User: The target is a phasin protein from Hyphomicrobiales.

Target sequence: MASTPNFVEMQDFSKQQFEAITSASSTLTKGLQDLAVESTDYTKKAFAAGTETFEKLLGAKSLEAAIQIQSDYAKQSYEGFVAQSSKMSELLAKFASEAMKPVTAAYANFQPK

Starting minibinder: MSRLRRRFSIMQAKLERAVERLQRLIDDDDDDDDDDSDFSIAEAIPELLQLTFEFHILIFFLF

In silico complex, binder last:
Amino acid sequence: MASTPNFVEMQDFSKQQFEAITSASSTLTKGLQDLAVESTDYTKKAFAAGTETFEKLLGAKSLEAAIQIQSDYAKQSYEGFVAQSSKMSELLAKFASEAMKPVTAAYANFQPK
Amino acid sequence: MSRLRRRFSIMQAKLERAVERLQRLIDDDDDDDDDDSDFSIAEAIPELLQLTFEFHILIFFLF
Repeated sequence: MASTPNFVEMQDFSKQQFEAITSASSTLTKGLQDLAVESTDYTKKAFAAGTETFEKLLGAKSLEAAIQIQSDYAKQSYEGFVAQSSKMSELLAKFASEAMKPVTAAYANFQPK
Repeated sequence: MSRLRRRFSIMQAKLERAVERLQRLIDDDDDDDDDDSDFSIAEAIPELLQLTFEFHILIFFLF
């Protein structure tokens, strides 16, 4: 008997793959939102620090005061950049890992013949 | 100093507008057609970061 076409099983497999792709797409959307929240937070902090520095420089009475103000800003900016880069890298790694979980889980549930 | 004040105000307005746009996308109140929302967030993040780095450069070159 030529095997009855297992199109019911093929339909179920296709449905499972579609559902895994849909779940992965939802995970990608959540990951993008997390990145957006972190980027907004960084920008707000950078904006506040830059505005404060600009006002201090406007009020500087000497060259040495201005150099000190800019040195402090450079240190704060460097620390903020390093922290932001680290957070972005962690979020990207988590985002990639989480996006793959629904696909691998669906594949693991593949029905054997 | 006064030349930089004008440029500072322009960059400040650009940053505030970019933050507001991204926050609206995050809030996701108009999520009926969210496929476009995903692309909009993906485009807005690099734009915001670019403006933020330009702002840093402006502050570094205040002299």

Advisor: All structures here, and every rise or fall in binding, come from computation and have not been checked by measurement.

User: What do M1I, F53V and H56L do to the binder?

Advisor: They are predicted to diminish binding, so the starting design remains the parent. In it, binder H56 hydrogen-bonds to target Y42 and Y73, M1 rests on target L58, and F53 has no consistent partner. Leucine cannot make those bonds, but the mutant's placement is too uncertain to identify a cause.

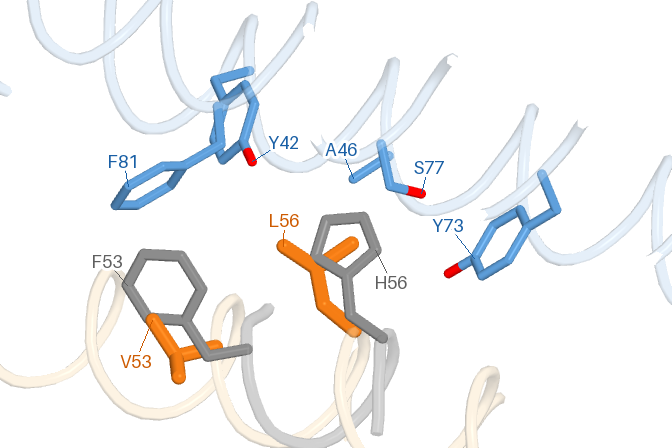
H56L and F53V near target Y42, Y73 and S77, with old side chains gray, new ones orange and target residues blue. Here and below, any dashes link polar atoms that lie close in one sampled model; the text goes by what most predictions agree on, which may be fewer bonds.

User: What about M11L, L49Y and F55L?

Advisor: The modelled interaction gets stronger, and this mutant becomes the parent. Binder L49 only grazed the target, whereas tyrosine lies against target S39, Y42 and Q84 and hydrogen-bonds to S39 and Q84. Its ring and hydroxyl seem suited to this partly polar patch, though the three mutations share the credit. Binder L11 gains contact with target F47, while L55 keeps the old phenylalanine's contacts with target F47 and G50.

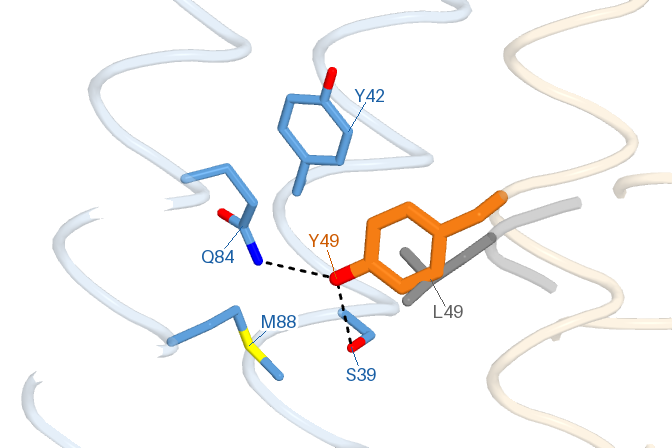
L49Y beside target S39, Y42, Q84 and M88.

User: And L55Y with L62V?

Advisor: Predicted affinity decreases, and both are dropped. Binder Y55 adds hydrogen bonds to target T51, and V62 reaches target F54. However, binder F8 loses target G50 and binder I59 loses target T53, so the larger ring may be displacing its neighbors.

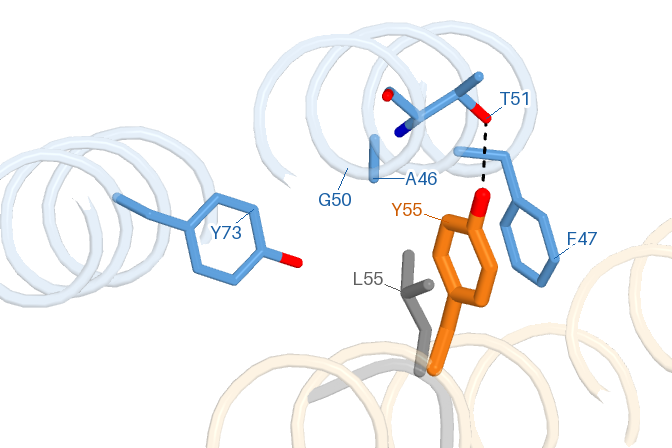
L55Y near target F47, G50 and T51.

User: How do F8L, L15A and I26V fare?

Advisor: Predicted affinity holds about level, so the parent stays. Among these smaller side chains, binder L8 keeps target F54 but loses G50 and T51, A15 keeps target F47 but loses T43, and V26 trades target A36 for Q33. New packing elsewhere, on target T40, Y42 and T43, may compensate.

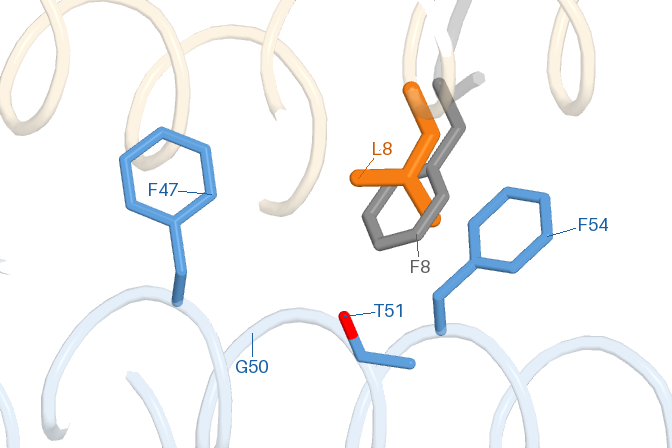
F8L near target G50, T51 and F54.

User: What happens with T52V, L58F and F63V?

Advisor: The modelled interface improves, and all three carry forward. Valine resembles threonine with a methyl replacing the hydroxyl, and binder V52 settles against target Y42, T43 and A46, which T52 only brushed. Binder F58 reaches target F54, while position 63 gives up a marginal contact with target Q70. Better nonpolar packing is a plausible explanation.

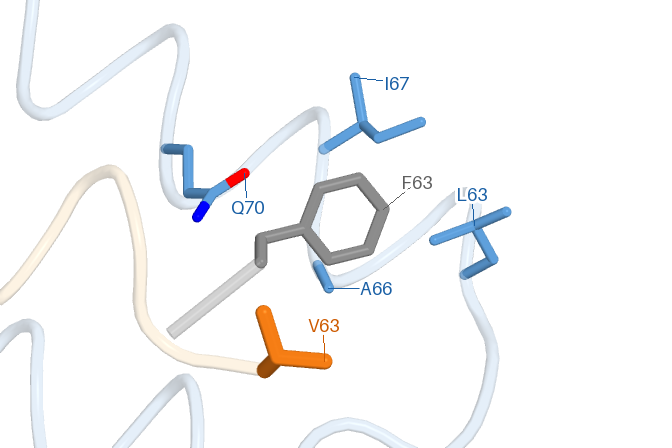
F63V near target L63, A66 and Q70.

User: What does L15H do alone?

Advisor: It is predicted to stabilize the complex and joins the parent. Like leucine, binder H15 in the first helix lies against target T43 and F47, but it also hydrogen-bonds to T43 and touches K44. A ring with polar atoms probably suits a spot where a hydroxyl sits beside an aromatic side chain.

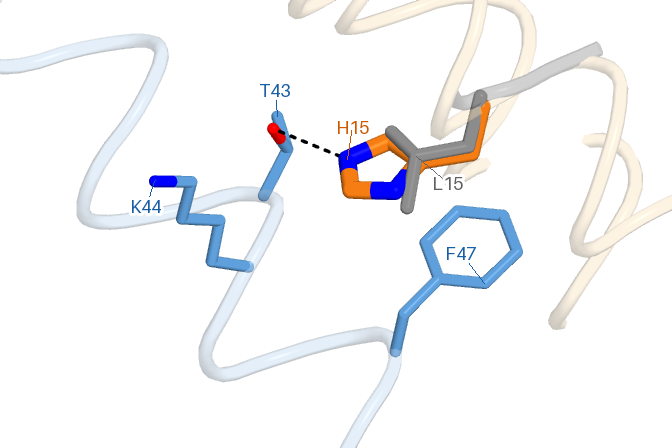
L15H beside target T43, K44 and F47.

User: And L55R?

Advisor: The modelled interaction gets weaker, so leucine stays. Binder R55 hydrogen-bonds to target T51 and the backbone of F47 but no longer covers G50. Those bonds may not repay the cost of taking a charged group out of water.

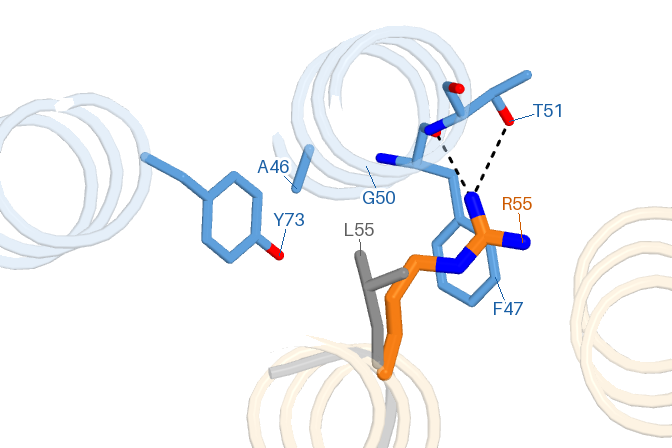
L55R near target F47, G50 and T51.

User: What about L55K, F58A and F60Y?

Advisor: Predicted affinity decreases sharply, and none is kept. Binder K55 hydrogen-bonds to the backbone of target A46 and F47, yet puts a charge where leucine packed. Binder A58 loses target F54, and Y60 keeps target Y73 and A74 but loses Q70, including a backbone hydrogen bond. Any of these could contribute.

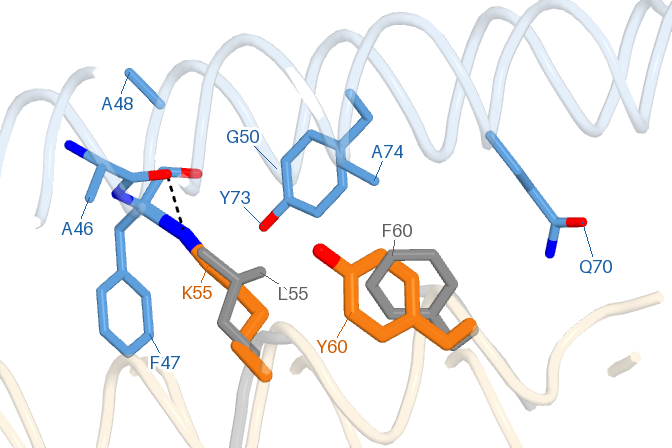
L55K and F60Y near target A46, F47, Q70 and Y73.

User: How about I59F and V63Q?

Advisor: Predicted binding is essentially unchanged, and the parent stands. Binder F59 retains isoleucine's contacts with target T53, F54 and Y73 and adds G50 and L57, suggesting room for a larger hydrophobic group. Meanwhile, binder Q63 loses target L63 and only skims Q70, and binder R5 loses its salt bridge to target E55.

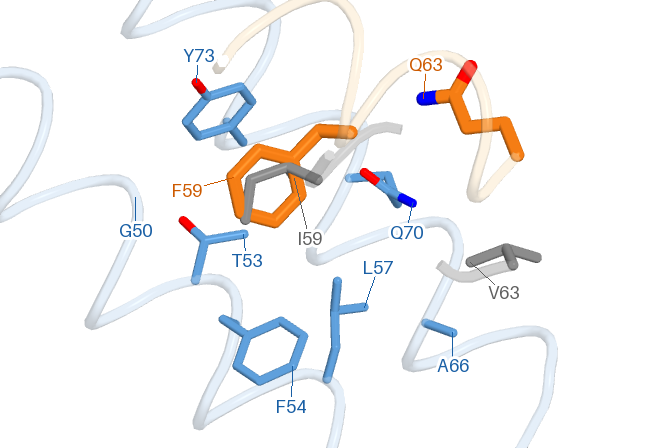
I59F and V63Q near target T53, F54, L57, Q70 and Y73.

User: What comes of H15W, D35N and D38I?

Advisor: The modelled interaction is about as strong as before, so they are not adopted. Binder W15 reproduces histidine's packing and its hydrogen bond to target T43, as another ring with an NH group can. Binder I38 exchanges a hydrogen bond to target T29 for packing on L32, and position 35 stays off the interface.

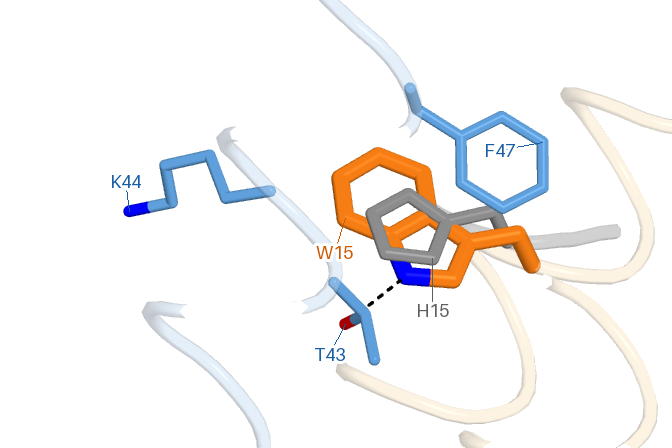
H15W beside target T43, K44 and F47.

User: Does S2H matter?

Advisor: Predicted affinity hardly moves, and serine stays. Neither side chain at the start of the binder's first helix makes lasting contact with the target.

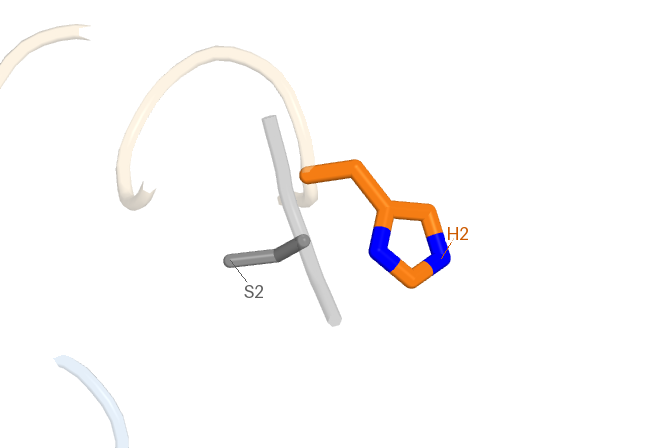
S2H, with no target residue close enough to draw.

User: And D30E?

Advisor: The modelled interface is much the same, so aspartate stays. Glutamate lengthens this binder side chain and keeps its charge, but finds no target partner either.

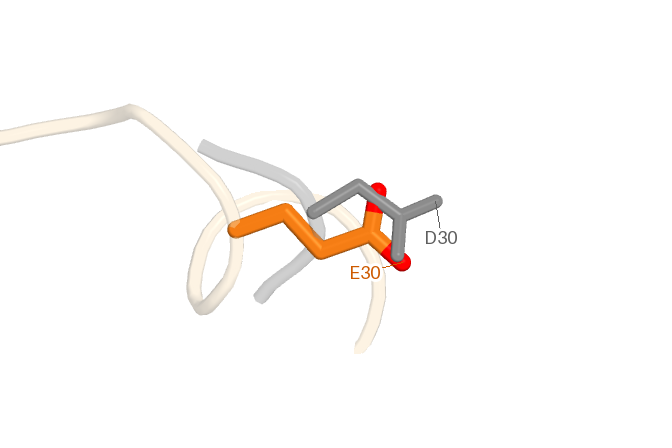
D30E, with no target residue near enough to show.

User: What do H15L, I26Y and F60N do?

Advisor: They are predicted to destabilize the complex severely and are discarded. Binder L15 loses the hydrogen bond to target T43 and the contact with K44, reversing the earlier gain. The small, polar binder N60 leaves target Y73 and A74 and only grazes Q70, probably adding to the loss. Binder Y26 shifts from target A36 to Q33 and V37.

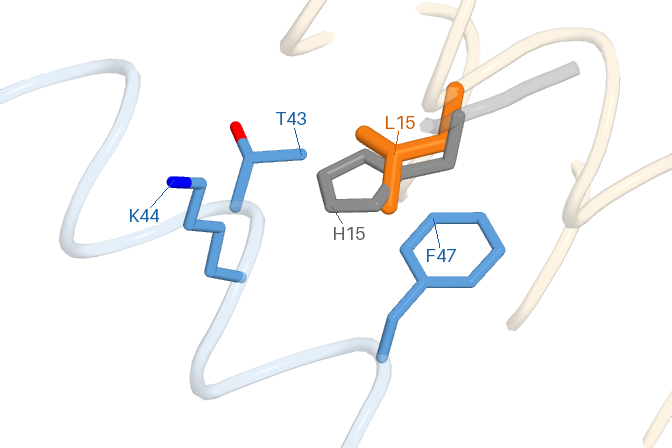
H15L beside target T43, K44 and F47.

User: What about F8Y?

Advisor: There is no appreciable change in predicted binding, so phenylalanine remains. Binder Y8 still lies on target T51 and F54 and adds hydrogen bonds to T51, while binder V63 loses target Q70. The new bonds may merely replace those the hydroxyl would make with water.

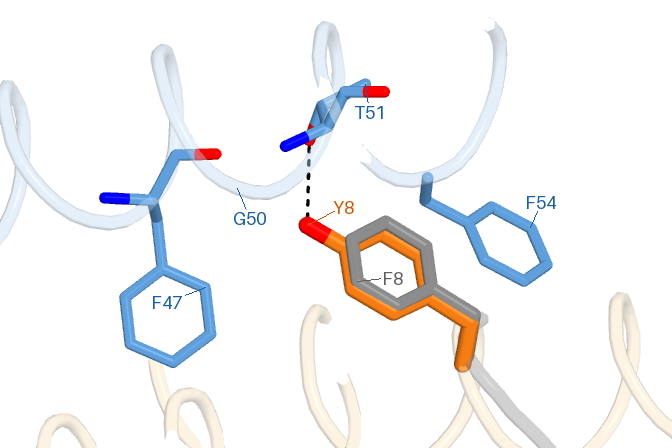
F8Y near target T51 and F54.

User: And Y49Q with I59T?

Advisor: The modelled interface deteriorates greatly, and the parent is kept. Binder Q49 preserves the hydrogen bond to target S39 but loses the one to Q84, along with all of the ring's packing. The smaller, more polar binder T59 keeps target T53 and Y73 but loses F54. Both losses plausibly matter.

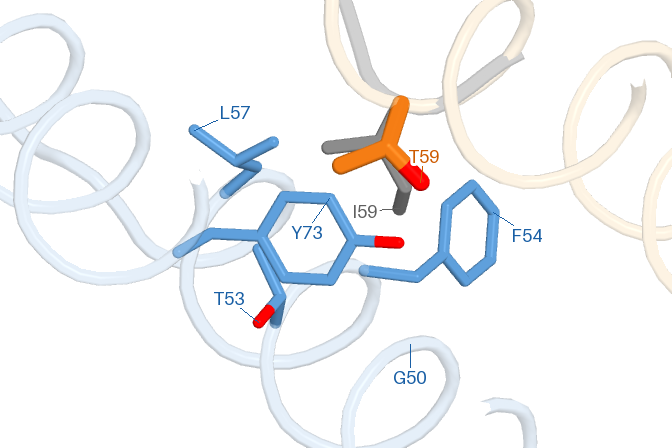
I59T near target T53, F54 and Y73.

User: How do M1S and D33G fare?

Advisor: This pair is predicted to boost binding and carries forward. Neither old binder residue engaged the target steadily. Now S1 just brushes target L58, and G33, in the loop between the binder's helices, still has no partner. The contacts do not explain the gain.

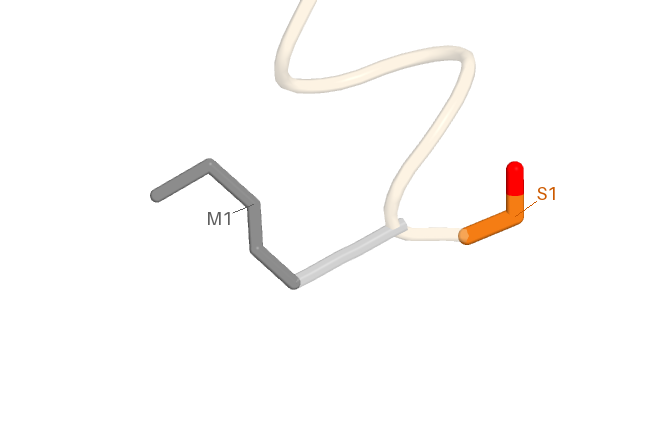
M1S, with the old binder laid onto the new pose and no target residue close enough to draw.

User: What happens with L55W, H56L and F58M?

Advisor: The modelled interaction gets much weaker, so none is retained. Binder W55 adds contact with target T51 and a hydrogen bond to the backbone of F47, but its bulk may disturb binder F8 and I59, which lose target T51 and T53 respectively. Binder L56 gives up the hydrogen bond to target Y73, and M58 loses target F54.

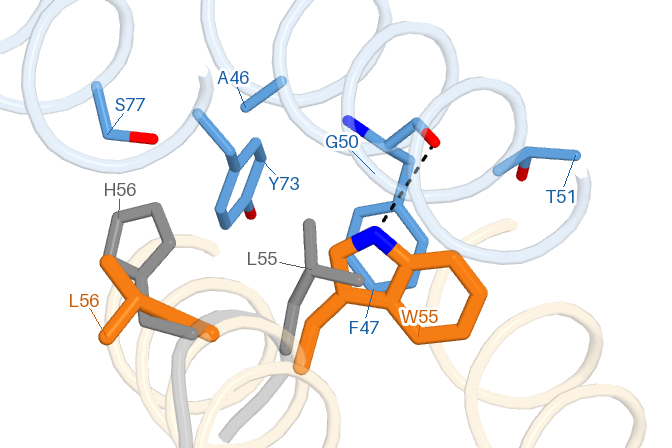
L55W and H56L near target F47, G50, T51 and Y73.

User: And F60L?

Advisor: Predicted affinity stays roughly where it is, as does the parent. Binder L60 loses target A74 but keeps the packing on Q70 and Y73 and the backbone hydrogen bond to Q70. An aromatic ring appears dispensable here.

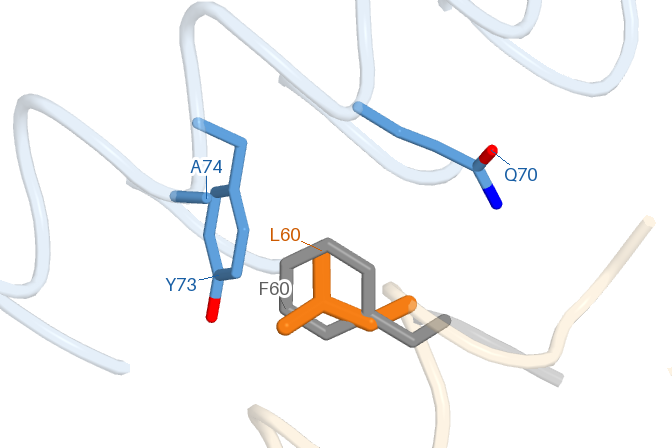
F60L near target Q70, Y73 and A74.

User: What about I26V, L48H and I59Q?

Advisor: They are predicted to diminish binding substantially and are dropped. Binder V26 loses target A36, and H48 moves from target S39 and T40 to T43. Binder Q59 gains a hydrogen bond to the backbone of target G50 but, like threonine, loses F54. This suggests that position 59 needs a hydrophobic side chain, although neither polar replacement appears alone.

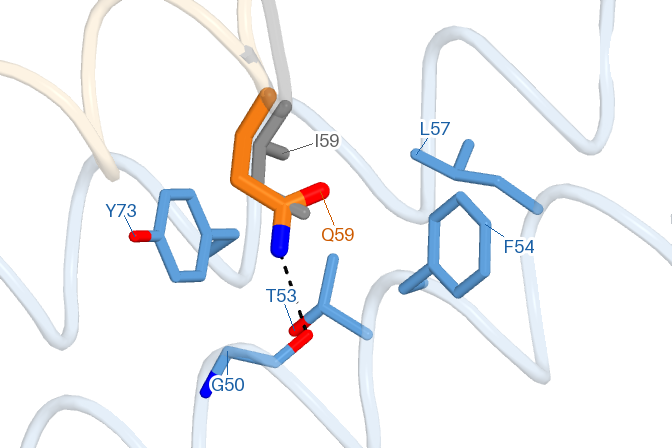
I59Q near target G50, T53, F54 and Y73.

User: Which design comes out best?

Advisor: The current parent, carrying M1S, M11L, L15H, D33G, L49Y, T52V, F55L, L58F and F63V. Its modelled interaction is far stronger than the starting design's, and the interface is predicted with confidence.

Final sequence: SSRLRRRFSILQAKHERAVERLQRLIDDDDDDGDDDSDFSIAEAIPELYQLVFELHIFIFFLV

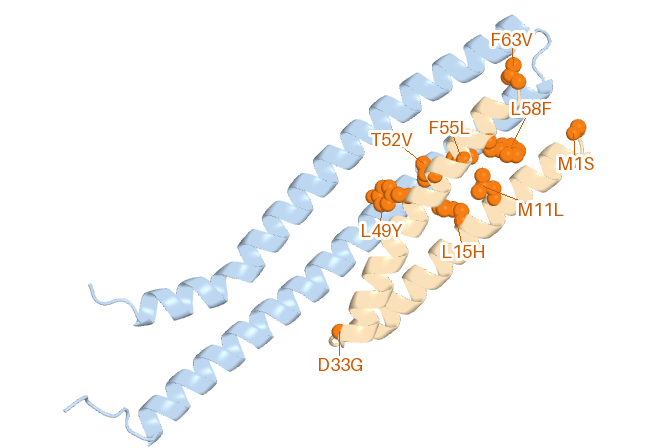
The whole final complex, with the target pale blue, the binder pale orange and side chains that differ from the start as orange spheres.

User: So what does this target want from a binder?

Advisor: The predictions favor two helices covering the target's helical surface with mostly nonpolar side chains. Binder L11, V52 and L55 gather around target F47, and binder F8, F58 and I59 around target F54. Position 55 does best with leucine, 59 accepts isoleucine or phenylalanine, and 60 accepts phenylalanine or leucine against target Q70 and Y73.

Polar groups are favored on rings that also pack: binder H15 or W15 at target T43, Y49 at target S39 and Q84, and H56 at target Y73. Only the preference for histidine over leucine at 15 is isolated by a single mutation.

The predictions argue against charged or bulky residues at binder 55 and, less directly, against polar residues at 59, asparagine at 60, or giving up the rings at 49, 56 and 58. Extra hydrogen bonds to target T51 bring no predicted gain, so they are a poor reason to sacrifice close packing.